Target, a bacterial group 1 truncated hemoglobin: MSSLFERIGGKPAVEAAVDLFYEKVLADNRIKHFFEGVDMKRQANHQKMFLTYAFGGAPNYPGKSMRQAHQRLVDDLGLTDEHFDAVIENLGATLKELGVADDRIGEAAAIAESTRNDVLCR

Starting design, a 68-residue minibinder: QEEELSVEEQLEIFREAFRAVGASEENFERFAEEIRRNPIPSEKDVILLMVGFFLLFLVLRYLFDNSQ

Co-folded model of the target and the binder:
């Protein structure tokens, strides 16, 4: 039985997804301001390591504890529905550039949409 | 002004994320060692990292769980 990490093409696929996603969000005038002052090389490297180490054992469990982990911090950033919409669009564009079929991108967008209230802490 | 999260506070946040997705403690400790060597510099960076992680992880996992 192969891990989820192996099915998505291993570490190179994770790294490509992170690089493309960050490239797109940094080019998006609606959301790029959140990254002002951020060392994007360092941040992207941390994101890649986070995903790489996390994929090694994941069952079918959703990340519901995400809400509790960051709930008190989100208000300070001022995240809005429009910011979340922009993120979803950039995620979809990332998957398209990685060769994911449009119907599968739609499925992924629905999964991401289900996290909206947890990410916005409402 | 907000105070920066200590490395220990950062690691507690990441440990809960690893537990939520079923990652092993061994993999968490490998990630934690990298954070200790190169700490995340601000609370904002941690939040952005967590948002990016959850969206990318959930989406990628969903796509491959539904490829069978």
């Amino acid at each position: 039985m192969s891990s989820l990490f192996e099915r998505i093409g291993g570490k190179p696929a994770v790294e490509a997804a992170v690089d493309l996603f960050y490239e797109k969000v940094l080019a998006d005038n609606r959301i790029k301001h959140f990254f002002e002052g951020v060392d994007m090389k360092r941040q992207a490297n941390h994101q890649k390591m986070f995903l790489t180490y996390a994929f090694g054992g994941a069952p079918n469990y959703p990340g519901k504890s995400m809400r509790q982990a960051h709930q008190r911090l989100v208000d300070d950033l001022g995240l809005t529905d429009e910011h979340f919409d922009a993120v979803i669009e950039n995620l979809g564009a990332t998957l398209k550039e990685l060769g994911v079929a449009d119907d599968r991108i739609g499925e992924a967008a629905a999964i991401a949409e289900s996290t909206r209230n947890d990410v916005l802490c409402r | 002004q907000e105070e920066e999260l200590s490395v220990e506070e950062q690691l507690e946040i990441f440990r809960e994320a690893f537990r939520a997705v079923g990652a092993s403690e061994e993999n968490f400790e490998r990630f934690a060692e990298e954070i200790r060597r190169n700490p995340i510099p601000s609370e904002k960076d941690v939040i952005l990292l967590m948002v990016g992680f959850f969206l990318l992880f959930l989406v990628l996992r969903y796509l491959f769980d539904n490829s069978q």

The site is a largely hydrophobic groove between target helices. The binder's third helix lies along it, from target Phe34 and Phe35, past Phe50, Leu51 and Phe55, to Leu95 and Arg104. Its first two helices cover target Met49, Phe50, Tyr53 and Ala54, and a loop passes target Arg42 and His46.

All structures and binding outcomes here are computed, not measured. Residues are the binder's unless marked as the target's.

## Variant 1

The predicted outcome of p.Phe18Tyr, p.Leu49Asn and p.Leu55Val is a large loss of binding. No reliable complex emerges, so only the old contacts offer clues. Phe18 lies against target Phe50, Tyr53 and Ala54, Leu49 against target His46, Gln47 and Phe50, and Leu55 against target Phe84 and Ala112. Making these positions smaller or more polar probably costs hydrophobic packing.

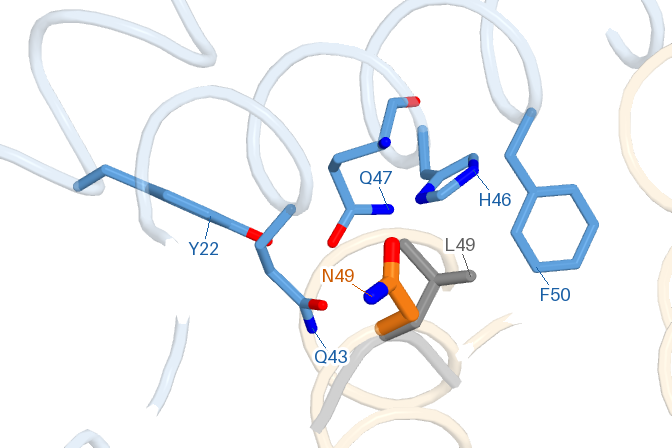
p.Leu49Asn overlaid on the earlier pose near target His46, Gln47 and Phe50, with the old side chain gray, the new one orange and the target blue. Dashes in these pictures mark polar contacts in a single prediction; only those that persist from model to model count as bonds in the text.

## Variant 2

Taken alone, p.Asp45His is predicted to bind less tightly than the working design. Histidine keeps the contact with target Val38 and the backbone hydrogen bond to target Gln43, and now also leans on Gln43. Leu49 loses target Phe50, but these small changes don't clearly explain the drop.

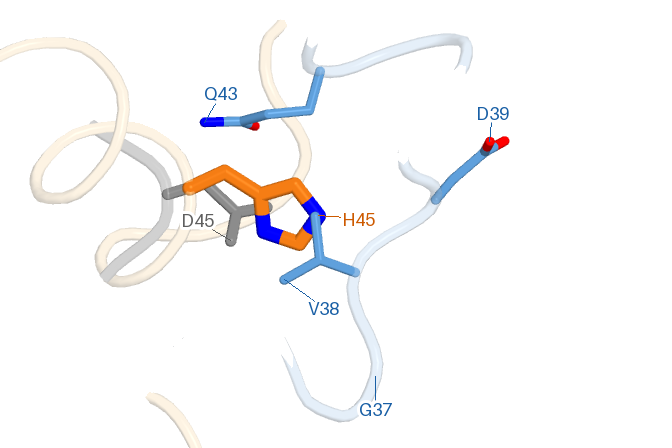
p.Asp45His beside target Val38, Asp39 and Gln43.

## Variant 3

With p.Phe31Met and p.Phe53Gln, much of the predicted affinity is lost. The binder no longer docks convincingly. Both original rings touch target Phe50, with Phe31 also reaching target Met49 and Tyr53, and Phe53 target Leu51 and Ala54. A flexible methionine and a polar glutamine probably cover this patch poorly.

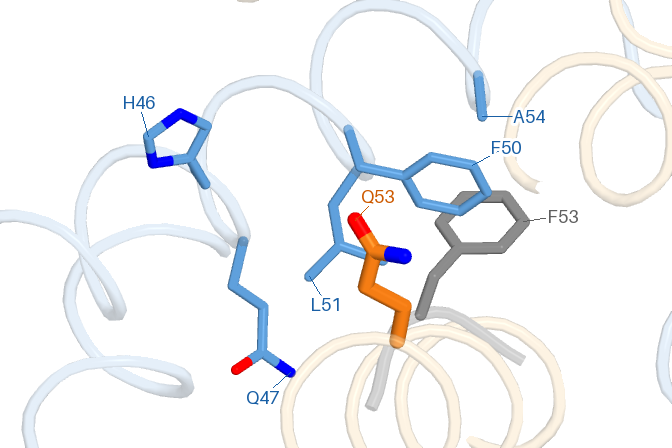
p.Phe53Gln near target Phe50, Leu51 and Ala54.

## Variant 4

Together, p.Ala20Ile and p.Leu49Phe severely compromise predicted affinity. Ala20 only grazes the target loop around Pro62, while Leu49 sits against target His46, Gln47 and Phe50. Either larger side chain could crowd the interface, but there is no trustworthy pose to check.

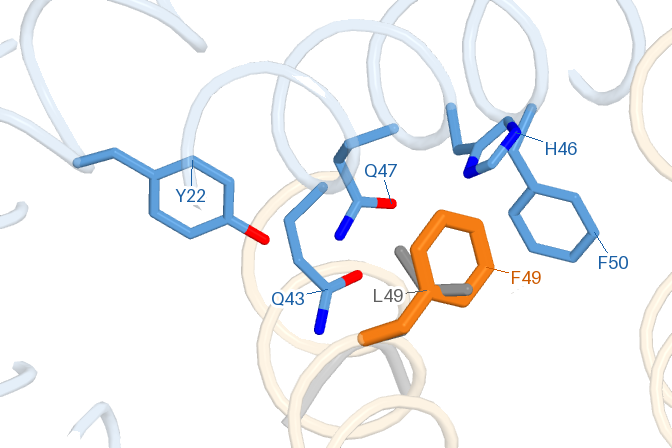
p.Leu49Phe near target His46, Gln47 and Phe50.

## Variant 5

For predicted binding, p.Phe54Ile with p.Phe57Leu means a large loss. Phe54 rests on target Gly63 and Met66, and Phe57 on target Leu51, Ala54 and Phe55. The variant has no dependable pose, which suggests that simply staying hydrophobic isn't enough for this pair.

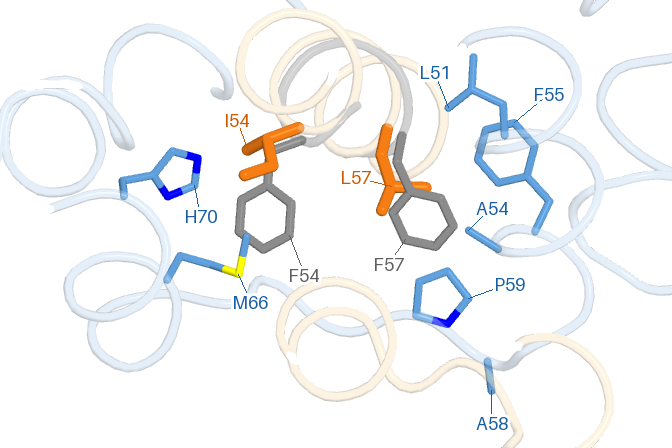
p.Phe54Ile and p.Phe57Leu near target Leu51, Phe55 and Met66.

## Variant 6

On its own, p.Asn38Asp is expected to bind about as tightly as the working design. A hydrogen bond to target Arg42 becomes a salt bridge, and the backbone bond to target His46 stays. The cost of desolvating the charge may offset the attraction. The starting sequence remains the working design.

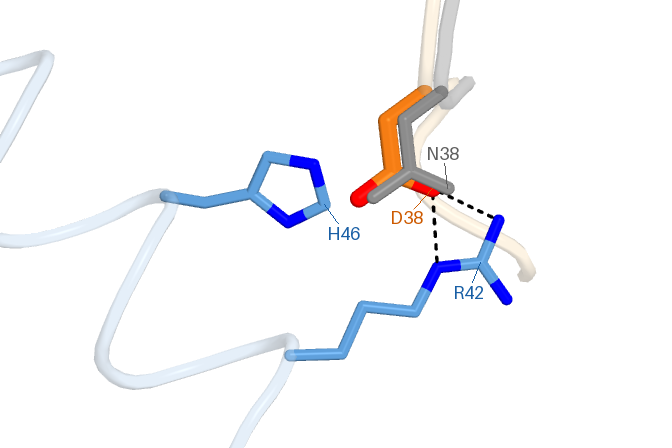
p.Asn38Asp beside target Arg42 and His46.

## Variant 7

As a result of p.Ala20Ser and p.Leu58Arg, predicted affinity is gained. Serine, like alanine, only brushes the target. Leu58 touched target Pro62, whereas Arg58 reaches target Tyr61 and Ile111. Arginine's long stem can pack while its charged tip stays solvated, which may explain the gain, although neither replacement is tested alone. Both enter the working design.

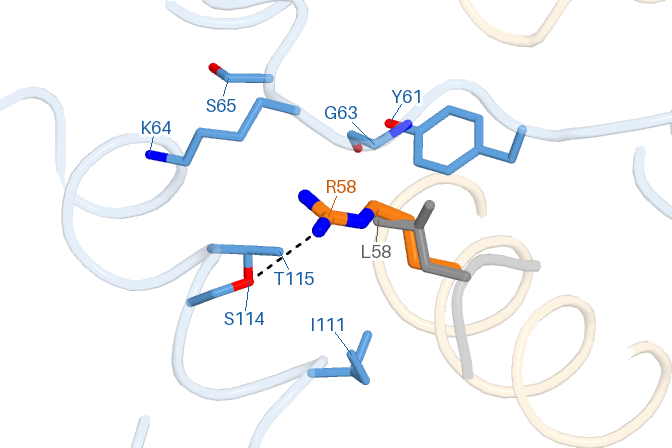
p.Leu58Arg among target Tyr61, Ile111 and Thr115.

## Variant 8

The pair p.Ala23Tyr and p.Asn27Thr sharply reduces predicted affinity. Tyr23 keeps alanine's contact with target Ala54 and adds packing and a hydrogen bond at target Tyr53. However, Thr27 lacks asparagine's bonds to the backbone of target Tyr53 and Gly56. Ala17 and Phe18 also lose contacts, so the bulky ring may be lifting the first helix.

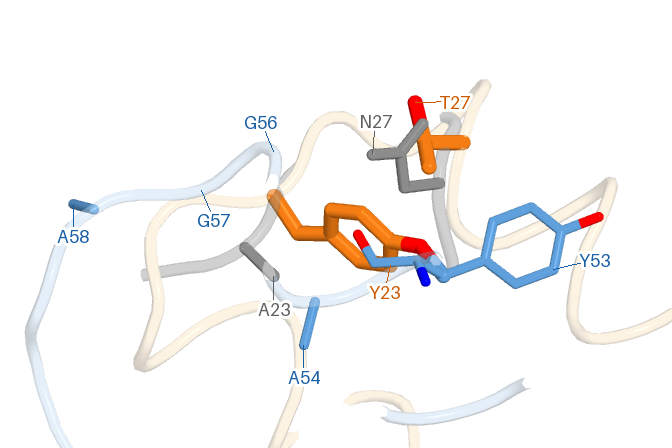
p.Ala23Tyr and p.Asn27Thr near target Tyr53, Ala54 and Gly56.

## Variant 9

The modelled outcome of p.Glu43Asp and p.Arg61Leu is a large loss of binding. The whole pose shifts. Asp43 escapes glutamate's like-charge encounter with target Asp76 but makes hardly any contact. Arg61 packed on target Phe55 and Pro59 and bonded to the backbone of target Ala58 and Pro59. Leucine cannot make those bonds and moves to target Ile8, so an anchor may be missing.

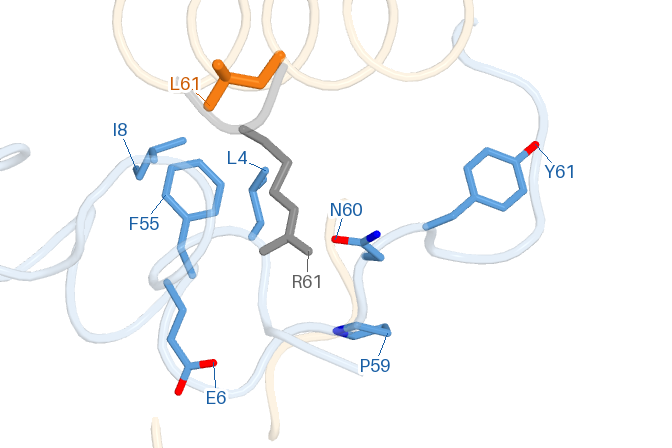
p.Arg61Leu near target Ile8, Phe55 and Pro59.

## Variant 10

By itself, p.Leu55Ile is predicted to bind more tightly than the working design. The side chain keeps target Phe84 and trades target Ala112 for Val119, while Met50 picks up target Ala69. Leucine and isoleucine are the same size, so the different branching probably fits this pocket better. Ile55 is carried forward.

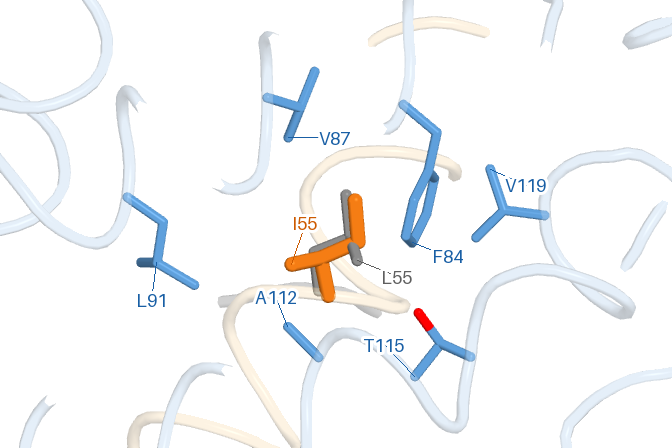
p.Leu55Ile among target Phe84, Ala112 and Val119.

## Variant 11

With p.Leu49Asn, p.Gly52Asn and p.Arg61Tyr, predicted affinity falls steeply. Asn49 adds hydrogen bonds to target Gln43 but stops packing on Gln47. Asn52 reaches target Phe21 and bonds to Tyr22, where glycine made almost no contact. Tyr61 packs more widely than arginine but loses the bond to target Ala58. The new hydrogen bonds may not repay the cost of burying polar groups.

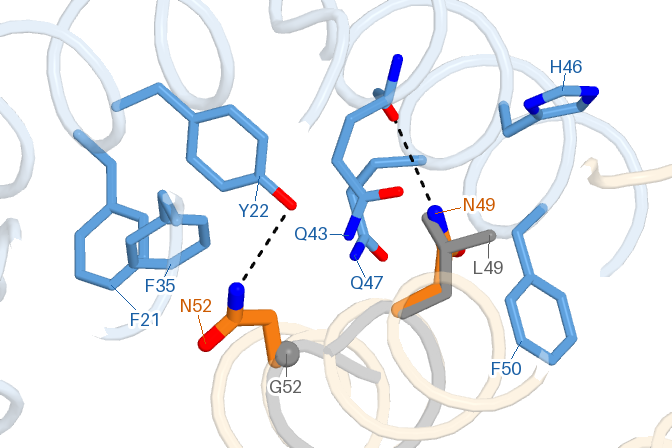
p.Leu49Asn and p.Gly52Asn near target Phe21, Tyr22 and Gln43.

## Variant 12

Tried on the current working design, p.Asn38Asp leaves predicted affinity about the same. The salt bridge to target Arg42 forms again, while Ile35 loses target His46. The replacement is tolerated but not kept.

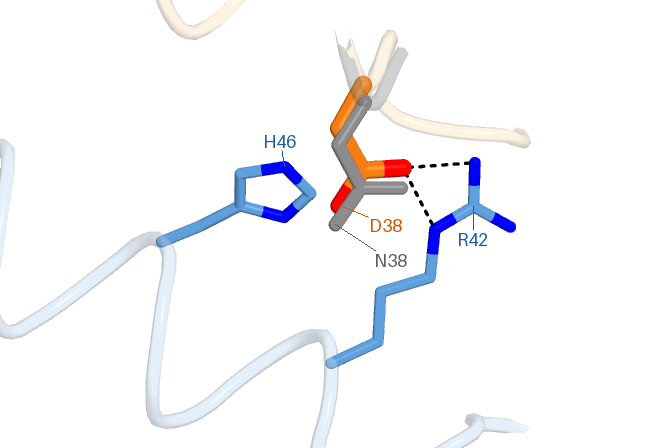
p.Asn38Asp with target Arg42 and His46.

## Variant 13

The predicted effect of p.Arg30Tyr, p.Glu34Asp and p.Val59Phe on binding is a large loss. Tyr30 still lies on target Tyr53, and Asp34 keeps target Met49 while adding a bond to Tyr53. Phe59 extends valine's contacts with target Leu91, Ala108 and Ala112 to Leu95 and Ala109. The ring may overfill that pocket, though the other replacements could also be responsible.

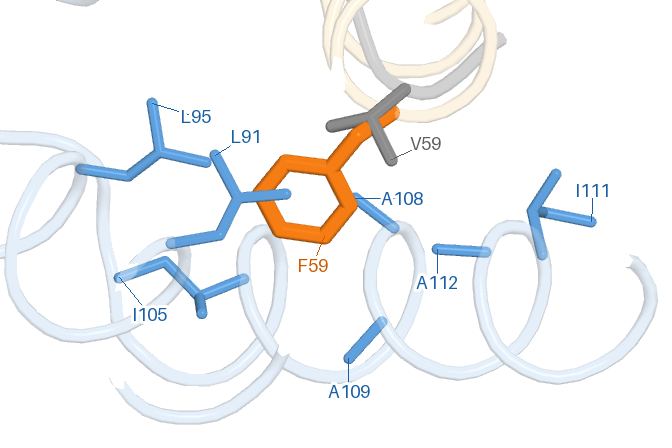
p.Val59Phe among target Leu91, Leu95, Ala108 and Ala112.

## Variant 14

Taken alone, p.Phe57Gln is expected to bind about as well as the working design. Glutamine keeps target Leu51 but gives up target Ala54, Phe55 and Tyr61. Val21 moves onto target Ala54 and Glu43 pairs with target Arg72, perhaps compensating. Phe57 stays, but its tolerance here casts suspicion on position 54 in variant 5.

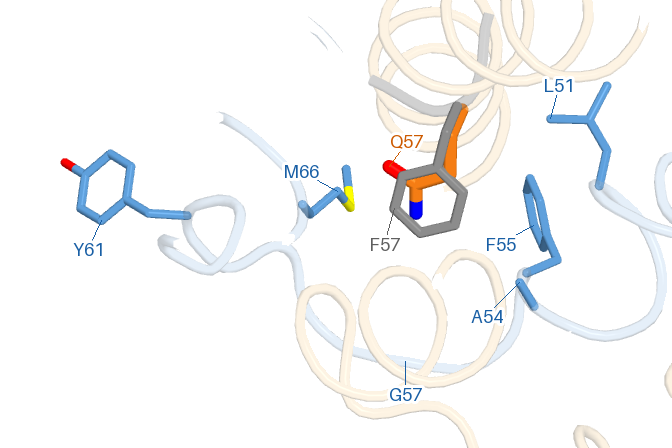
p.Phe57Gln near target Leu51, Ala54, Phe55 and Tyr61.

## Variant 15

With p.Ile47Val, predicted affinity is neither gained nor lost. Valine touches target Leu73, Val74 and Leu77 just as isoleucine does, so the extra carbon seems dispensable. Ile47 is retained.

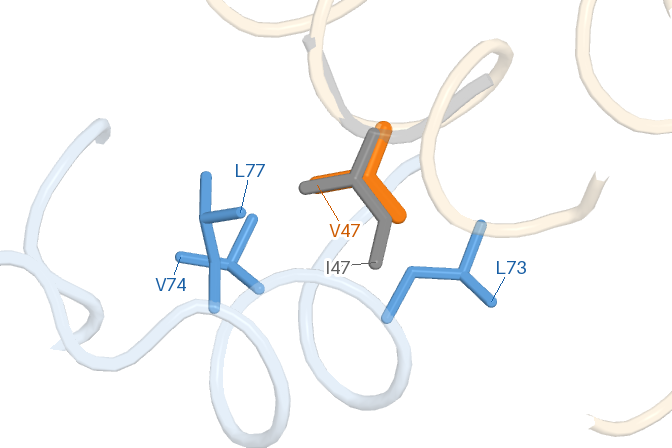
p.Ile47Val against target Leu73, Val74 and Leu77.

## Variant 16

Combining p.Glu34Phe, p.Gly52Glu and p.Tyr62Leu badly compromises predicted affinity. Phe34 adds target His46 to the existing Met49 contact. Glu52 bonds to target Tyr22 but puts a charge among target Phe21, Tyr22 and Phe35, which is probably costly. Leu62 loses tyrosine's hydrogen bond to target Glu107 and its packing on target Ile111, another plausible cause.

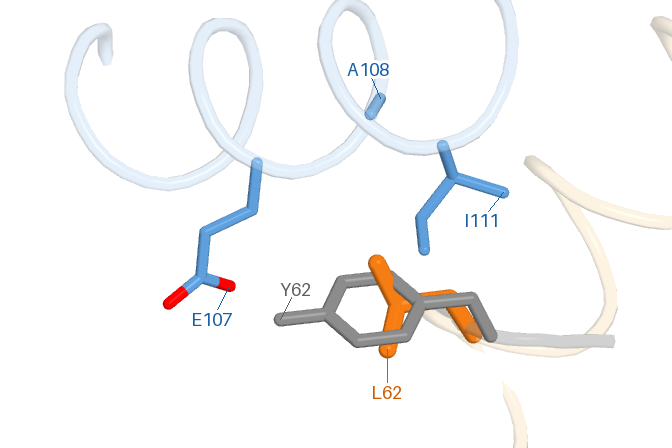
p.Tyr62Leu near target Glu107 and Ile111.

## Variant 17

The outcome of p.Phe53Tyr for predicted binding is essentially no change. The ring keeps target Phe50 but leaves target Leu51, Ala54 and Met66. New contacts between Val21 and the target loop around Asn60 may make up the difference. The working design keeps Phe53.

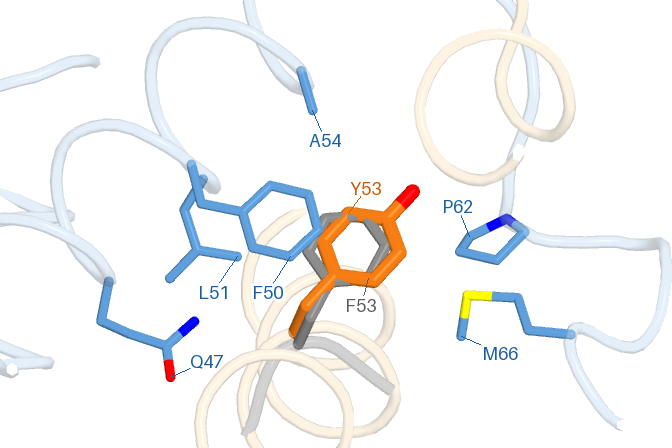
p.Phe53Tyr near target Phe50, Leu51 and Met66.

## Variant 18

On its own, p.Leu63His is predicted to bind far less tightly than the working design. Leucine packs on target Phe5 and Leu95, with a backbone hydrogen bond to target Arg104. Histidine loses all of this and touches target Val100 instead. A polar ring appears to suit this hydrophobic end of the groove poorly.

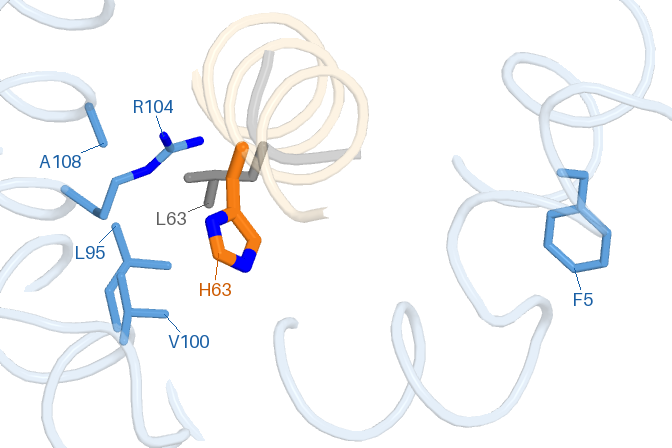
p.Leu63His near target Phe5, Leu95, Val100 and Arg104.

## Variant 19

As a result of p.Glu34Ala, p.Asn38Asp and p.Gly52Leu, predicted affinity rises. Ala34 still touches target Met49, and Asp38 forms the salt bridge to target Arg42 that made little difference alone. Leu52 fills the space left by glycine, against target Phe21, Tyr22 and Phe35. Unlike asparagine or glutamate, it buries no polar group there. That makes it the likeliest contributor, though it is never isolated. All three replacements are kept.

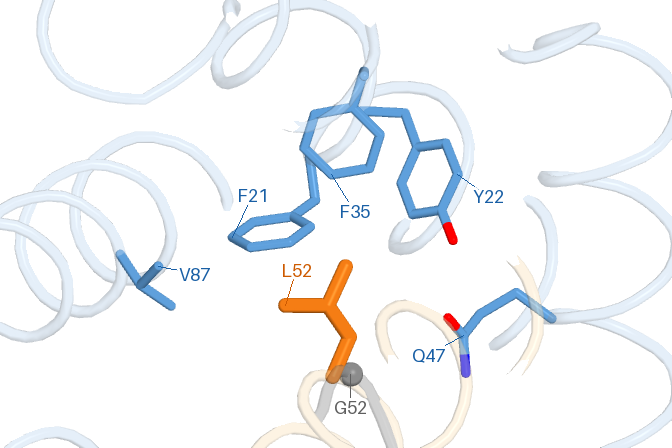
p.Gly52Leu among target Phe21, Tyr22 and Phe35.

## The resulting design

Variant 19 is the best overall: QEEELSVEEQLEIFREAFRSVGASEENFERFAEAIRRDPIPSEKDVILLMVLFFILFRVLRYLFDNSQ

It carries p.Ala20Ser, p.Glu34Ala, p.Asn38Asp, p.Gly52Leu, p.Leu55Ile and p.Leu58Arg. Its interface is confidently modelled, and it is predicted to bind far better than the starting design.

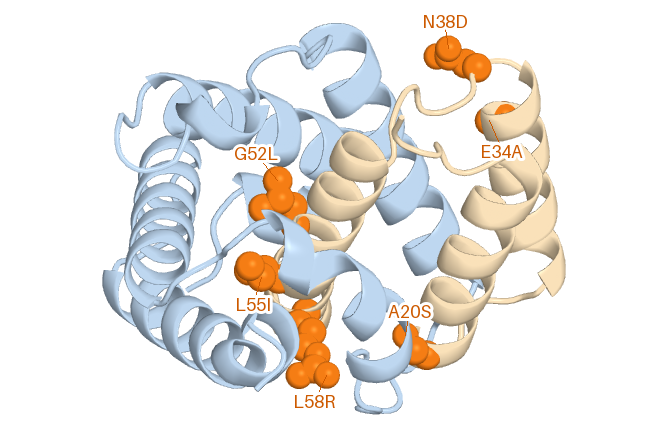
The final complex, with the target pale blue, the binder pale orange and the replaced side chains as orange spheres.

## What this target wants

The predictions favor a hydrophobic third helix shaped to the groove. Single replacements give the clearest evidence: isoleucine at 55 against target Phe84 and Val119, leucine over histidine at 63 beside target Leu95, and aspartate over histidine at 45.

Combined replacements suggest, less firmly, leucine at 52 in the target's aromatic pocket, leucine at 49, valine at 59, and aromatic rings at 18, 31, 53 and 54. Along the edges, they favor Arg58 lying on target Tyr61, Asn27 and Arg61 bonding to the target backbone, and Tyr62 bonding to target Glu107.

There is latitude for aspartate at 38, valine at 47, tyrosine at 53 and glutamine at 57. The predictions argue against polar side chains at 49, 52 and 63 and bulky rings at 23, 49 and 59, though most of those were tested only in combination. Extra contacts or salt bridges do not by themselves ensure tighter predicted binding.